The target is a phage protein from Bradyrhizobium.

Target sequence: MPFSVRGYYADRPQMVTKETARRAFAKAVEWHVVERFTDVTVSDGKKSYSIDEFSLAMAHQEIANTVEAAAELGPKGEGEMKFNSTTRAT

Starting nanobody, numbered sequentially along its chain: QVQLVESGGGLVQAGGSLRLSCAASGSTFSSYLMGWYRQAPGKQRDFLAVIAKNGIIAYADSVKGRFTISRDNAKNTAYLQMNSLKVEDTAVYYCAALSFSGGSKTYWGQGTQVTVSS

This is the structural model for those sequences.
């Protein structure tokens, strides 16, 4: 699912789509420091985040992928723990 | 408020490397997202890299694979390692500290010149 980076430049709405969370985060930070750019947010199609919130959400997902099915996750294989095959860098 | 001082700029031949440092003083360094930007004469300031307080990193496509951002919260310092430098990397390099608490605020250093000769 693509990510939407939204904001206002000189009071006009702007939006771009990025295929990864990191590219969306990079674009959002790029826009944030530009004079006359305001209200920069990132959406994953279900929720809208500020830049700071999005960085936390990304970090949380990285931790969840590493720890996978930590004890607080629901029925995480009640005979065995499944390792999430998604890797953060590779 | 935070004050930022860049260092490590200079003259380097194409293909060479430089490491920039950004020393912060004042407010708690660990609470900021730290970024590196550059501006060549007559151009807009370009985003290069950002590292969040939680360690999440992102790069501009133009420098991915050649530049590496890092931070050392104990030393209140952010770094930009620049490898495989090209003449088009010639610019003034700025570090920035981004705060999102209590309203967005960006703090800039004064910049350090990097010149890449062929």
């Amino acid at each position: 699912m693509p990510f939407s980076v939204r904001g206002y430049y000189a009071d006009r709405p702007q939006m771009v789509t990025k295929e990864t969370a990191r590219r969306a985060f990079a674009k959002a930070v790029e826009w944030h420091v530009v004079e006359r750019f305001t209200d920069v947010t990132v959406s994953d199609g279900k929720k809208s985040y500020s830049i700071d919130e999005f960085s936390l959400a990304m970090a949380h997902q990285e931790i969840a992928n590493t720890v996978e099915a930590a004890a607080e996750l629901g029925p995480k294989g009640e005979g065995e723990m499944k390792f999430n095959s998604t890797t953060r860098a590779t | 408020q935070v004050q930022l001082v860049e260092s490590g700029g200079g003259l380097v031949q194409a293909g060479g490397s430089l490491r920039l440092s950004c020393a912060a003083s004042g407010s708690t360094f660990s609470s900021y997202l730290m970024g590196w930007y550059r501006q060549a004469p007559g151009k807009q300031r370009d985003f290069l890299a950002v590292i969040a307080k939680n360690g999440i990193i992102a790069y501009a496509d133009s420098v991915k694979g050649r530049f590496t951002i890092s931070r050392d919260n104990a030393k209140n310092t952010a770094y930009l390692q620049m490898n495989s430098l090209k003449v088009e990397d010639t610019a003034v390099y700025y570090c920035a500290a981004l705060s999102f608490s209590g309203g967005s605020k960006t703090y800039w250093g004064q910049g350090t010149q990097v010149t890449v000769s062929s």

None of these binders was made or tested; all structures and binding outcomes are computed predictions.

## Round 1: V50I

The binder's V50, in CDR2, rests against target F25 and V29. Does V50I improve binding over the starting design?

No, predicted binding is on a par, so the start remains the running best. Isoleucine touches the same two residues, and its extra carbon seems to add nothing.

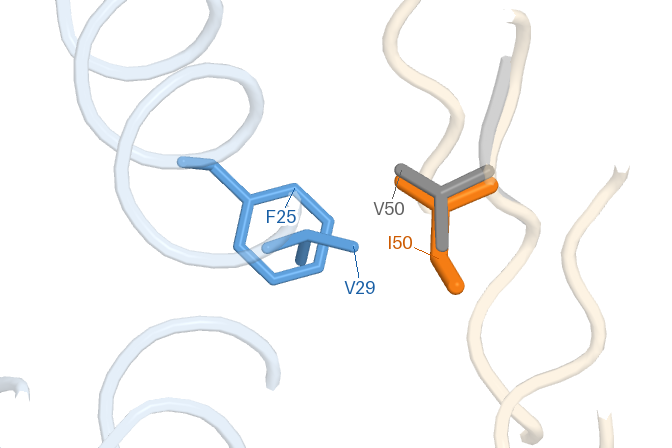
V50I beside target F25 and V29, with the old side chain gray, the new one orange and target residues blue. In every panel, a dashed line is a polar contact in that particular model; the discussion ignores those that don't recur across predictions.

## Round 2: F100R

In CDR3, F100 lies against target H32, I51 and D52. With F100R, would the binder hold on more firmly?

No, it is predicted to hold less firmly, and F100 stays. Arginine touches only target D52, suggesting that the ring's broader packing matters.

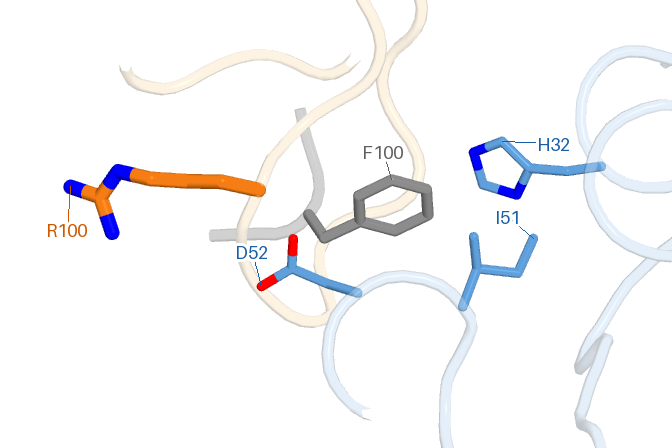
F100R with target H32, I51 and D52.

## Round 3: L98H

L98, also in CDR3, contacts target H32 and V33. In which direction does L98H shift affinity?

Upward; predicted affinity rises, and L98H joins the running best. Histidine keeps only the contact with target V33, while binder Y37 gains one with target V34. That added packing may help, or the site may prefer a more polar residue.

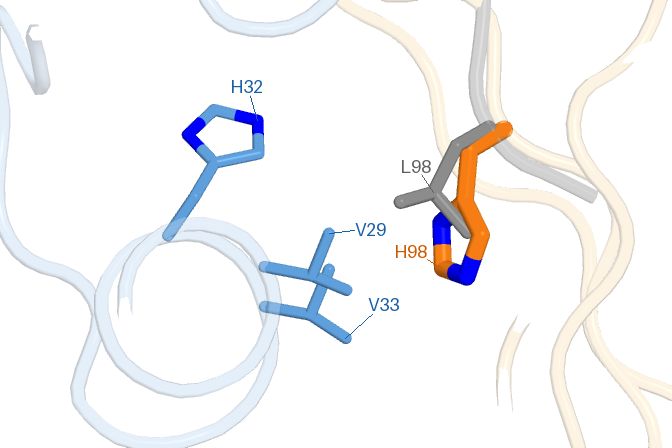
L98H with target V29, H32 and V33.

## Round 4: F100R

With H98 in place, the binder's F100 touches target H32, V33, I51 and D52. Does F100R leave affinity intact?

No, predicted affinity drops sharply, and F100 is retained. Arginine forms a salt bridge with target D52 but loses the other three partners. The charge pair apparently cannot repay the lost packing.

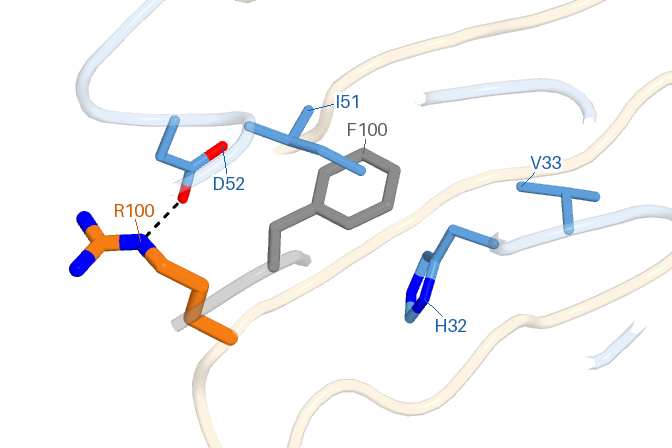
F100R with target H32, V33, I51 and D52.

## Round 5: I56Y

I56, in CDR2, sits against target F25, M58 and A59. Does binding survive I56Y intact?

Yes, and it is predicted to improve, so I56Y is carried forward. Tyrosine keeps those partners and adds target R22 and S55. Binder A58 also gains target R22 and F25, while binder N54 loses its hydrogen bond to the target's S55 backbone and its contact with A59. Wider coverage by the aromatic ring probably outweighs those losses.

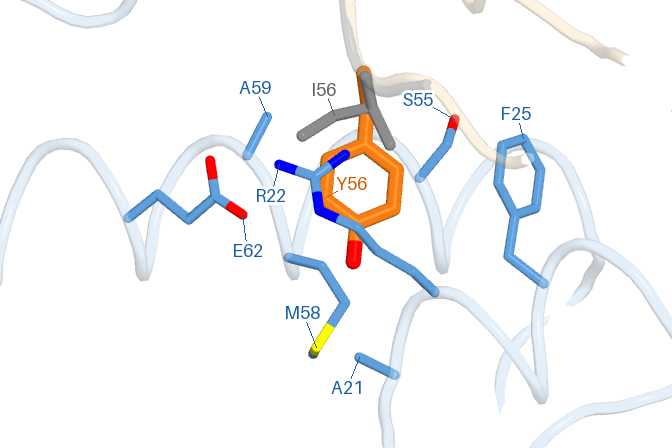
I56Y among target R22, F25, S55, M58 and A59.

## Round 6: A58F

A58, in CDR2, now nestles against target R22, F25 and A26. Does A58F improve on the running best?

No, predicted binding declines steeply, and A58 stays. The variant has no reliable modelled pose, so its contacts are unknown. The ring may be too large for the space.

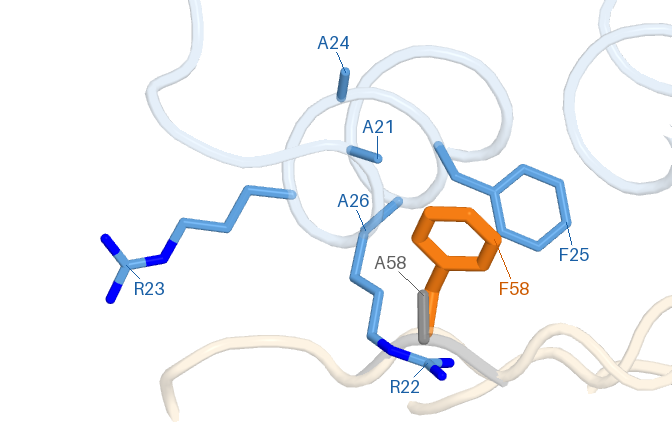
A58F laid onto the earlier pose, near target R22, F25 and A26.

## Round 7: H98D

The binder's H98 leans on target V33. Would H98D give a firmer hold?

Yes, a firmer hold is predicted, and H98D enters the running best. Aspartate trades that contact for a hydrogen bond to target H32. A short hydrogen-bond acceptor plausibly suits the neighbouring histidine.

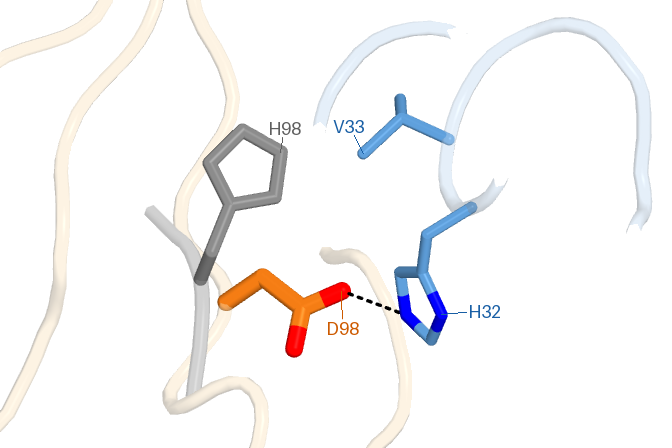
H98D with target H32 and V33.

## Round 8: I57T

In CDR2, I57 hydrogen-bonds through its backbone to target R22. Which way does I57T move affinity?

Neither way; predicted affinity is about unchanged, and I57 remains. Threonine makes the same bond, as one might expect of a main-chain interaction.

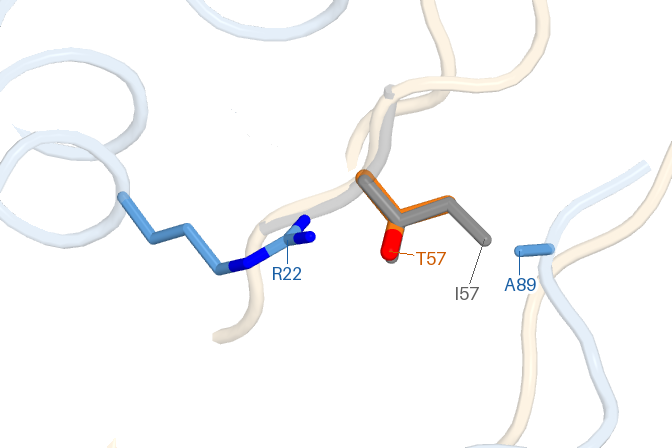
I57T with target R22 and A89.

## Round 9: A52V

The binder's A52, in CDR2, only grazes target F25 and S55. Does A52V leave affinity intact?

No, predicted affinity falls a long way, so A52 is kept. Valine makes fuller contact with both residues, so the contacts alone do not explain the fall. Its branched side chain may crowd the site.

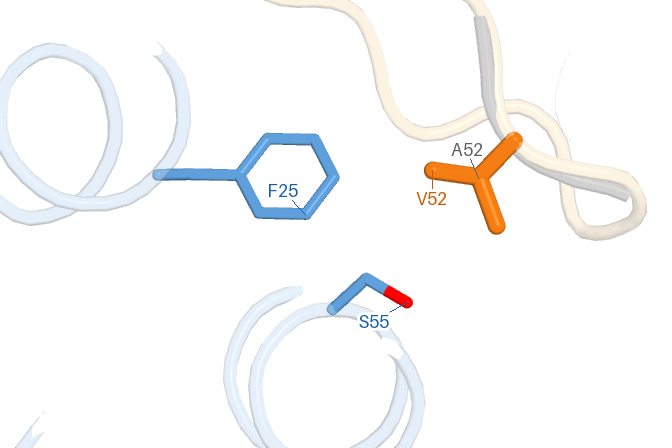
A52V near target F25 and S55, with the old binder laid onto the new pose.

## Round 10: F100R

In the running best, which carries Y56 and D98, F100 meets target V29, H32, V33 and I51. Does binding survive F100R intact here?

No, it is predicted to weaken, and F100 stays. Arginine touches target H32 and D52. Elsewhere, contacts rearrange: binder N54 and S104 gain hydrogen bonds, while binder K53 loses its salt bridge. Lost hydrophobic packing is again the likely cost.

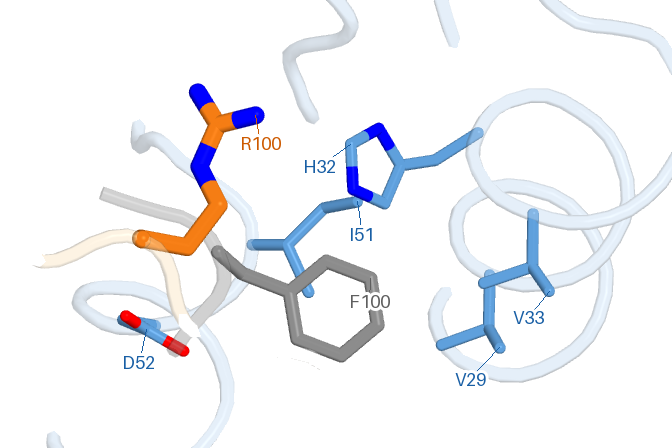
F100R with target V29, H32, V33, I51 and D52.

## Round 11: A58W

The binder's small A58 contacts target R22, F25 and A26. Does the A58W version bind better than the running best?

No, predicted binding is far poorer, and the change is dropped. Tryptophan reaches further, to target A21, F54, S55 and M58, but the pose shifts. Binder L33, F47 and V50 lose target F25, E30 and V29, respectively, suggesting that the bulk pries the surrounding interface apart.

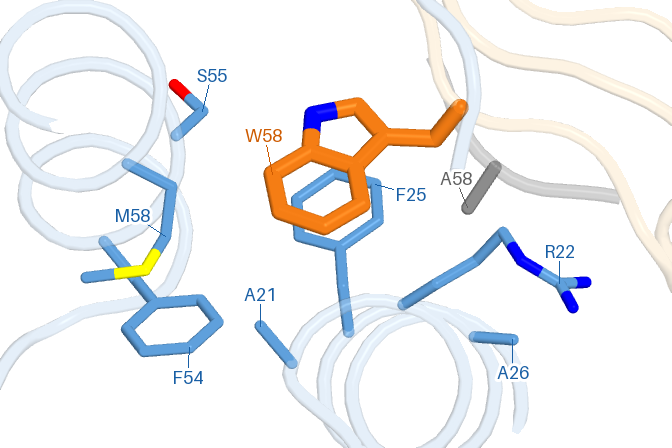
A58W among target A21, R22, F25, A26, F54, S55 and M58.

## Round 12: S99G

S99, in CDR3, just brushes target D52. Would the binder grip more firmly with S99G?

No, the modelled grip is about as firm as before, and S99 stays. Glycine's contact is equally faint, so the serine side chain probably contributes little.

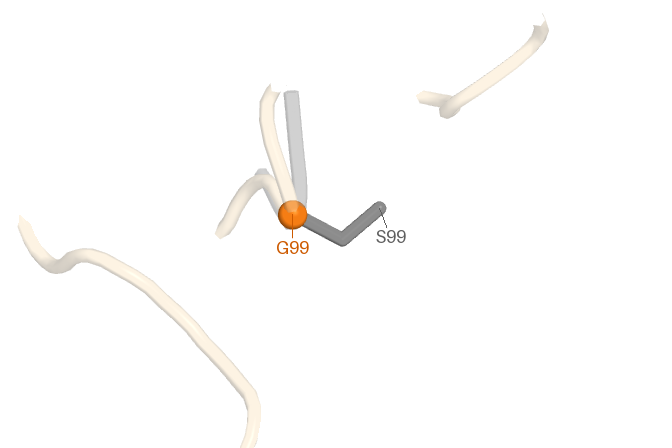
S99G, with no target residue close enough to draw.

## Round 13: K53R

K53, in CDR2, forms a salt bridge with target D52. In which direction does K53R shift affinity?

In neither; computed affinity is much the same, and K53 remains. Arginine preserves the bridge, so either positive side chain appears to serve.

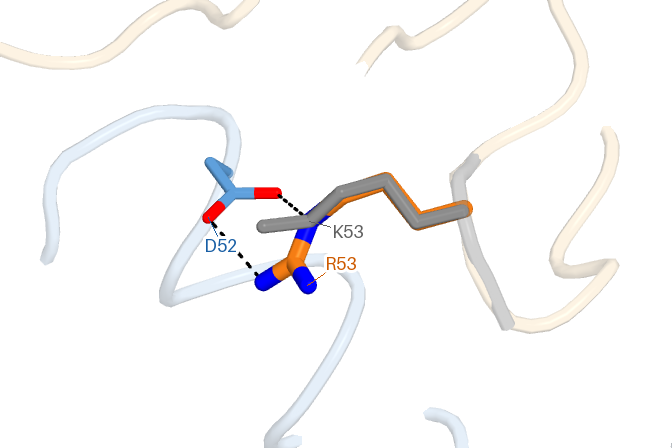
K53R with target D52.

## Round 14: V50W

The binder's V50 still sits against target F25 and V29. Does V50W preserve affinity?

No, predicted affinity drops greatly, and V50 is kept. Tryptophan adds target V33, and hydrogen bonds appear elsewhere, but binder F47 loses target V29 and binder A58 loses target A26. A site that tolerates isoleucine seems overfilled by tryptophan.

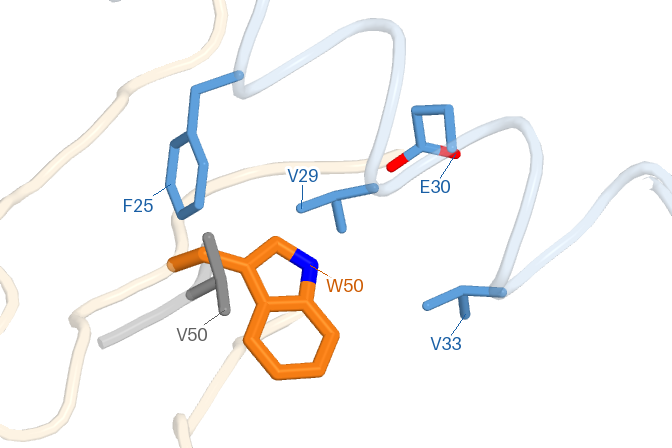
V50W with target F25, V29, E30 and V33.

## Round 15: A58P

Binder A58 is tucked against target R22, F25 and A26. Does binding come through A58P intact?

No, it weakens severely in the prediction, and A58 stays. Proline touches only target F25, which binder L33 no longer reaches. Its ring may both crowd the site and distort the backbone.

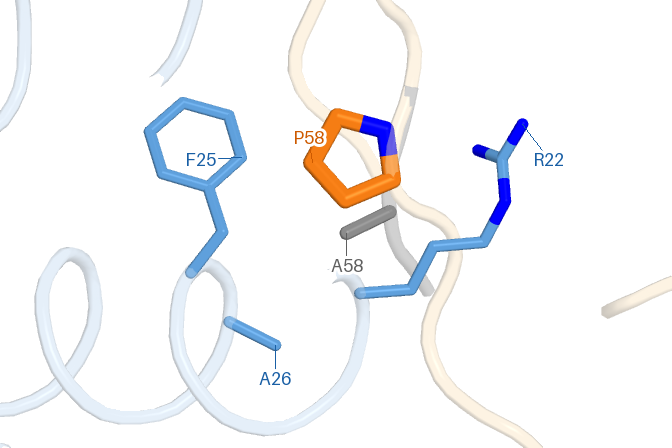
A58P with target R22, F25 and A26.

## Round 16: A58V

A58V adds two methyl groups where the binder's alanine meets target R22, F25 and A26. Is binding improved over the running best?

No, predicted binding declines sharply, so alanine remains. Valine keeps all three partners, yet binder F47 and V50 lose target E30 and V29, respectively. Even modest bulk seems to hold the target helix away.

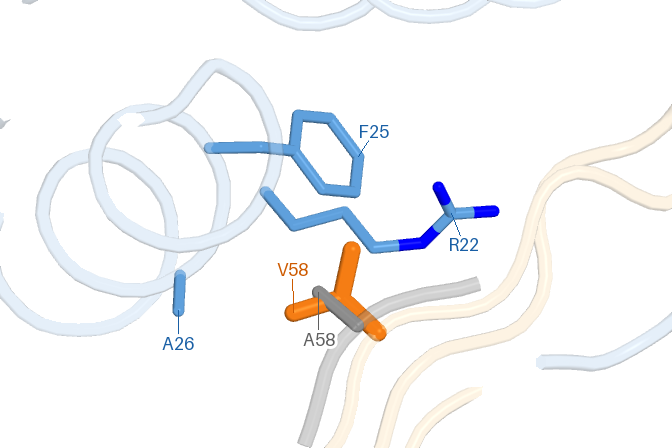
A58V with target R22, F25 and A26.

## Round 17: A58N

A58N puts a polar amide where the binder's alanine touches target R22, F25 and A26. Would the hold be firmer?

No, it is expected to be much looser, and the change is discarded. Asparagine hydrogen-bonds to the target's R22 backbone but loses A26, and binder L33, F47 and V50 shed the same contacts as with tryptophan. Size, whatever the polarity, is the likely problem.

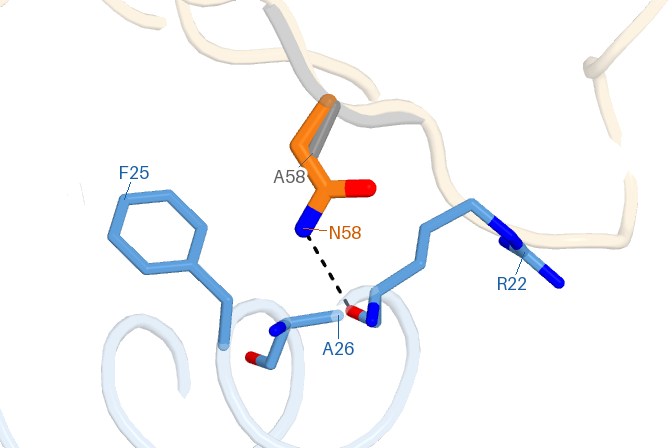
A58N near target R22, F25 and A26, with the old binder laid onto the new pose.

## Round 18: L33T

L33, in CDR1, contacts target F25 and D52. Which way does L33T move affinity?

Neither way; predicted affinity is about level, and L33 stays. Threonine makes no lasting target contact, and binder A58 loses target F25, but binder N54 regains its bond to the target's S55 backbone. These effects may cancel, or the leucine may matter little.

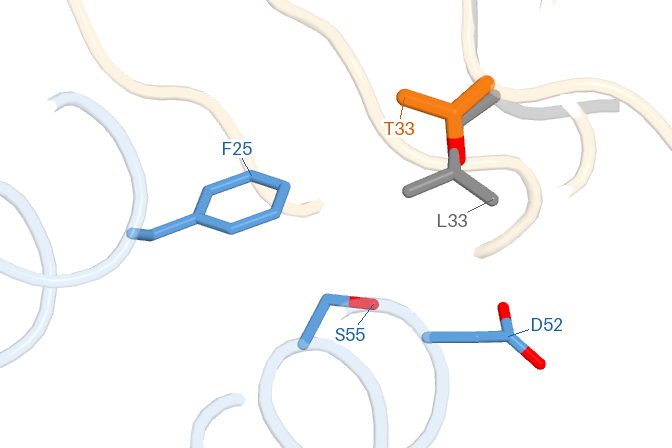
L33T with target F25, D52 and S55.

## Round 19: A52Y

The binder's A52 lies just within reach of target F25 and S55. Does A52Y leave affinity intact?

No, predicted affinity drops steeply, and A52 is retained. No trustworthy pose emerges, but together with the valine result, this suggests too little room for a larger residue.

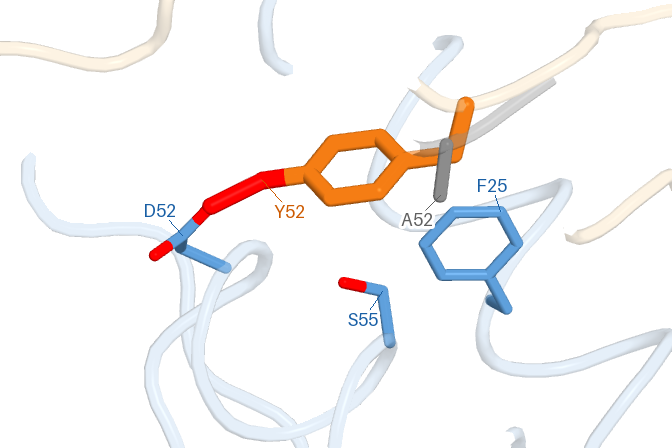
A52Y with target F25, D52 and S55.

## What this target wants

The best design overall carries I56Y/L98D, the latter reached by way of histidine, and is predicted to bind far better than the start.

Final sequence: QVQLVESGGGLVQAGGSLRLSCAASGSTFSSYLMGWYRQAPGKQRDFLAVIAKNGYIAYADSVKGRFTISRDNAKNTAYLQMNSLKVEDTAVYYCAADSFSGGSKTYWGQGTQVTVSS

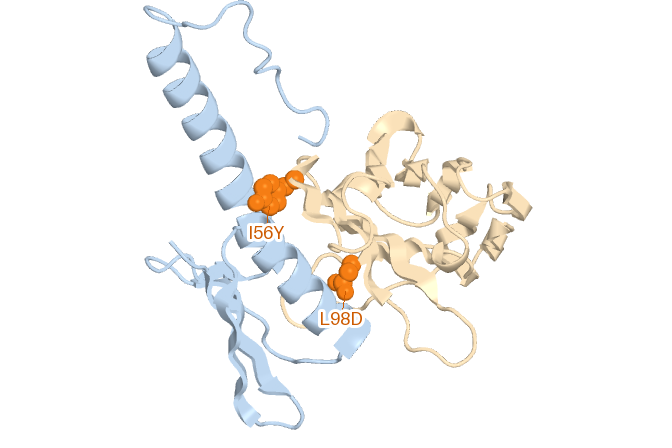
The final complex, with the target pale blue, the binder pale orange and the I56Y/L98D side chains as orange spheres.

The predictions favor a close hydrophobic fit along the target's helices. On the binder, that means a broad aromatic at 56, spanning target R22, F25, S55, M58 and A59, and phenylalanine at 100, against target V29, H32, V33 and I51. Valine or isoleucine suits binder position 50. Framework residues Y37, Q44, F47 and W108 add packing, though no round varies them.

The favored polar partners are binder D98 for target H32 and lysine or arginine at binder 53 for target D52. In the model, binder D61 also pairs with target R23, and the backbone of binder I57 bonds to target R22. The changes tried at binder 33, 57 and 99 make little predicted difference.

Above all, the predictions favor keeping alanine at binder positions 52 and 58, where every larger residue tried fares far worse. They also argue against tryptophan at binder 50 and arginine at binder 100, where new contacts appear not to compensate for disturbed packing.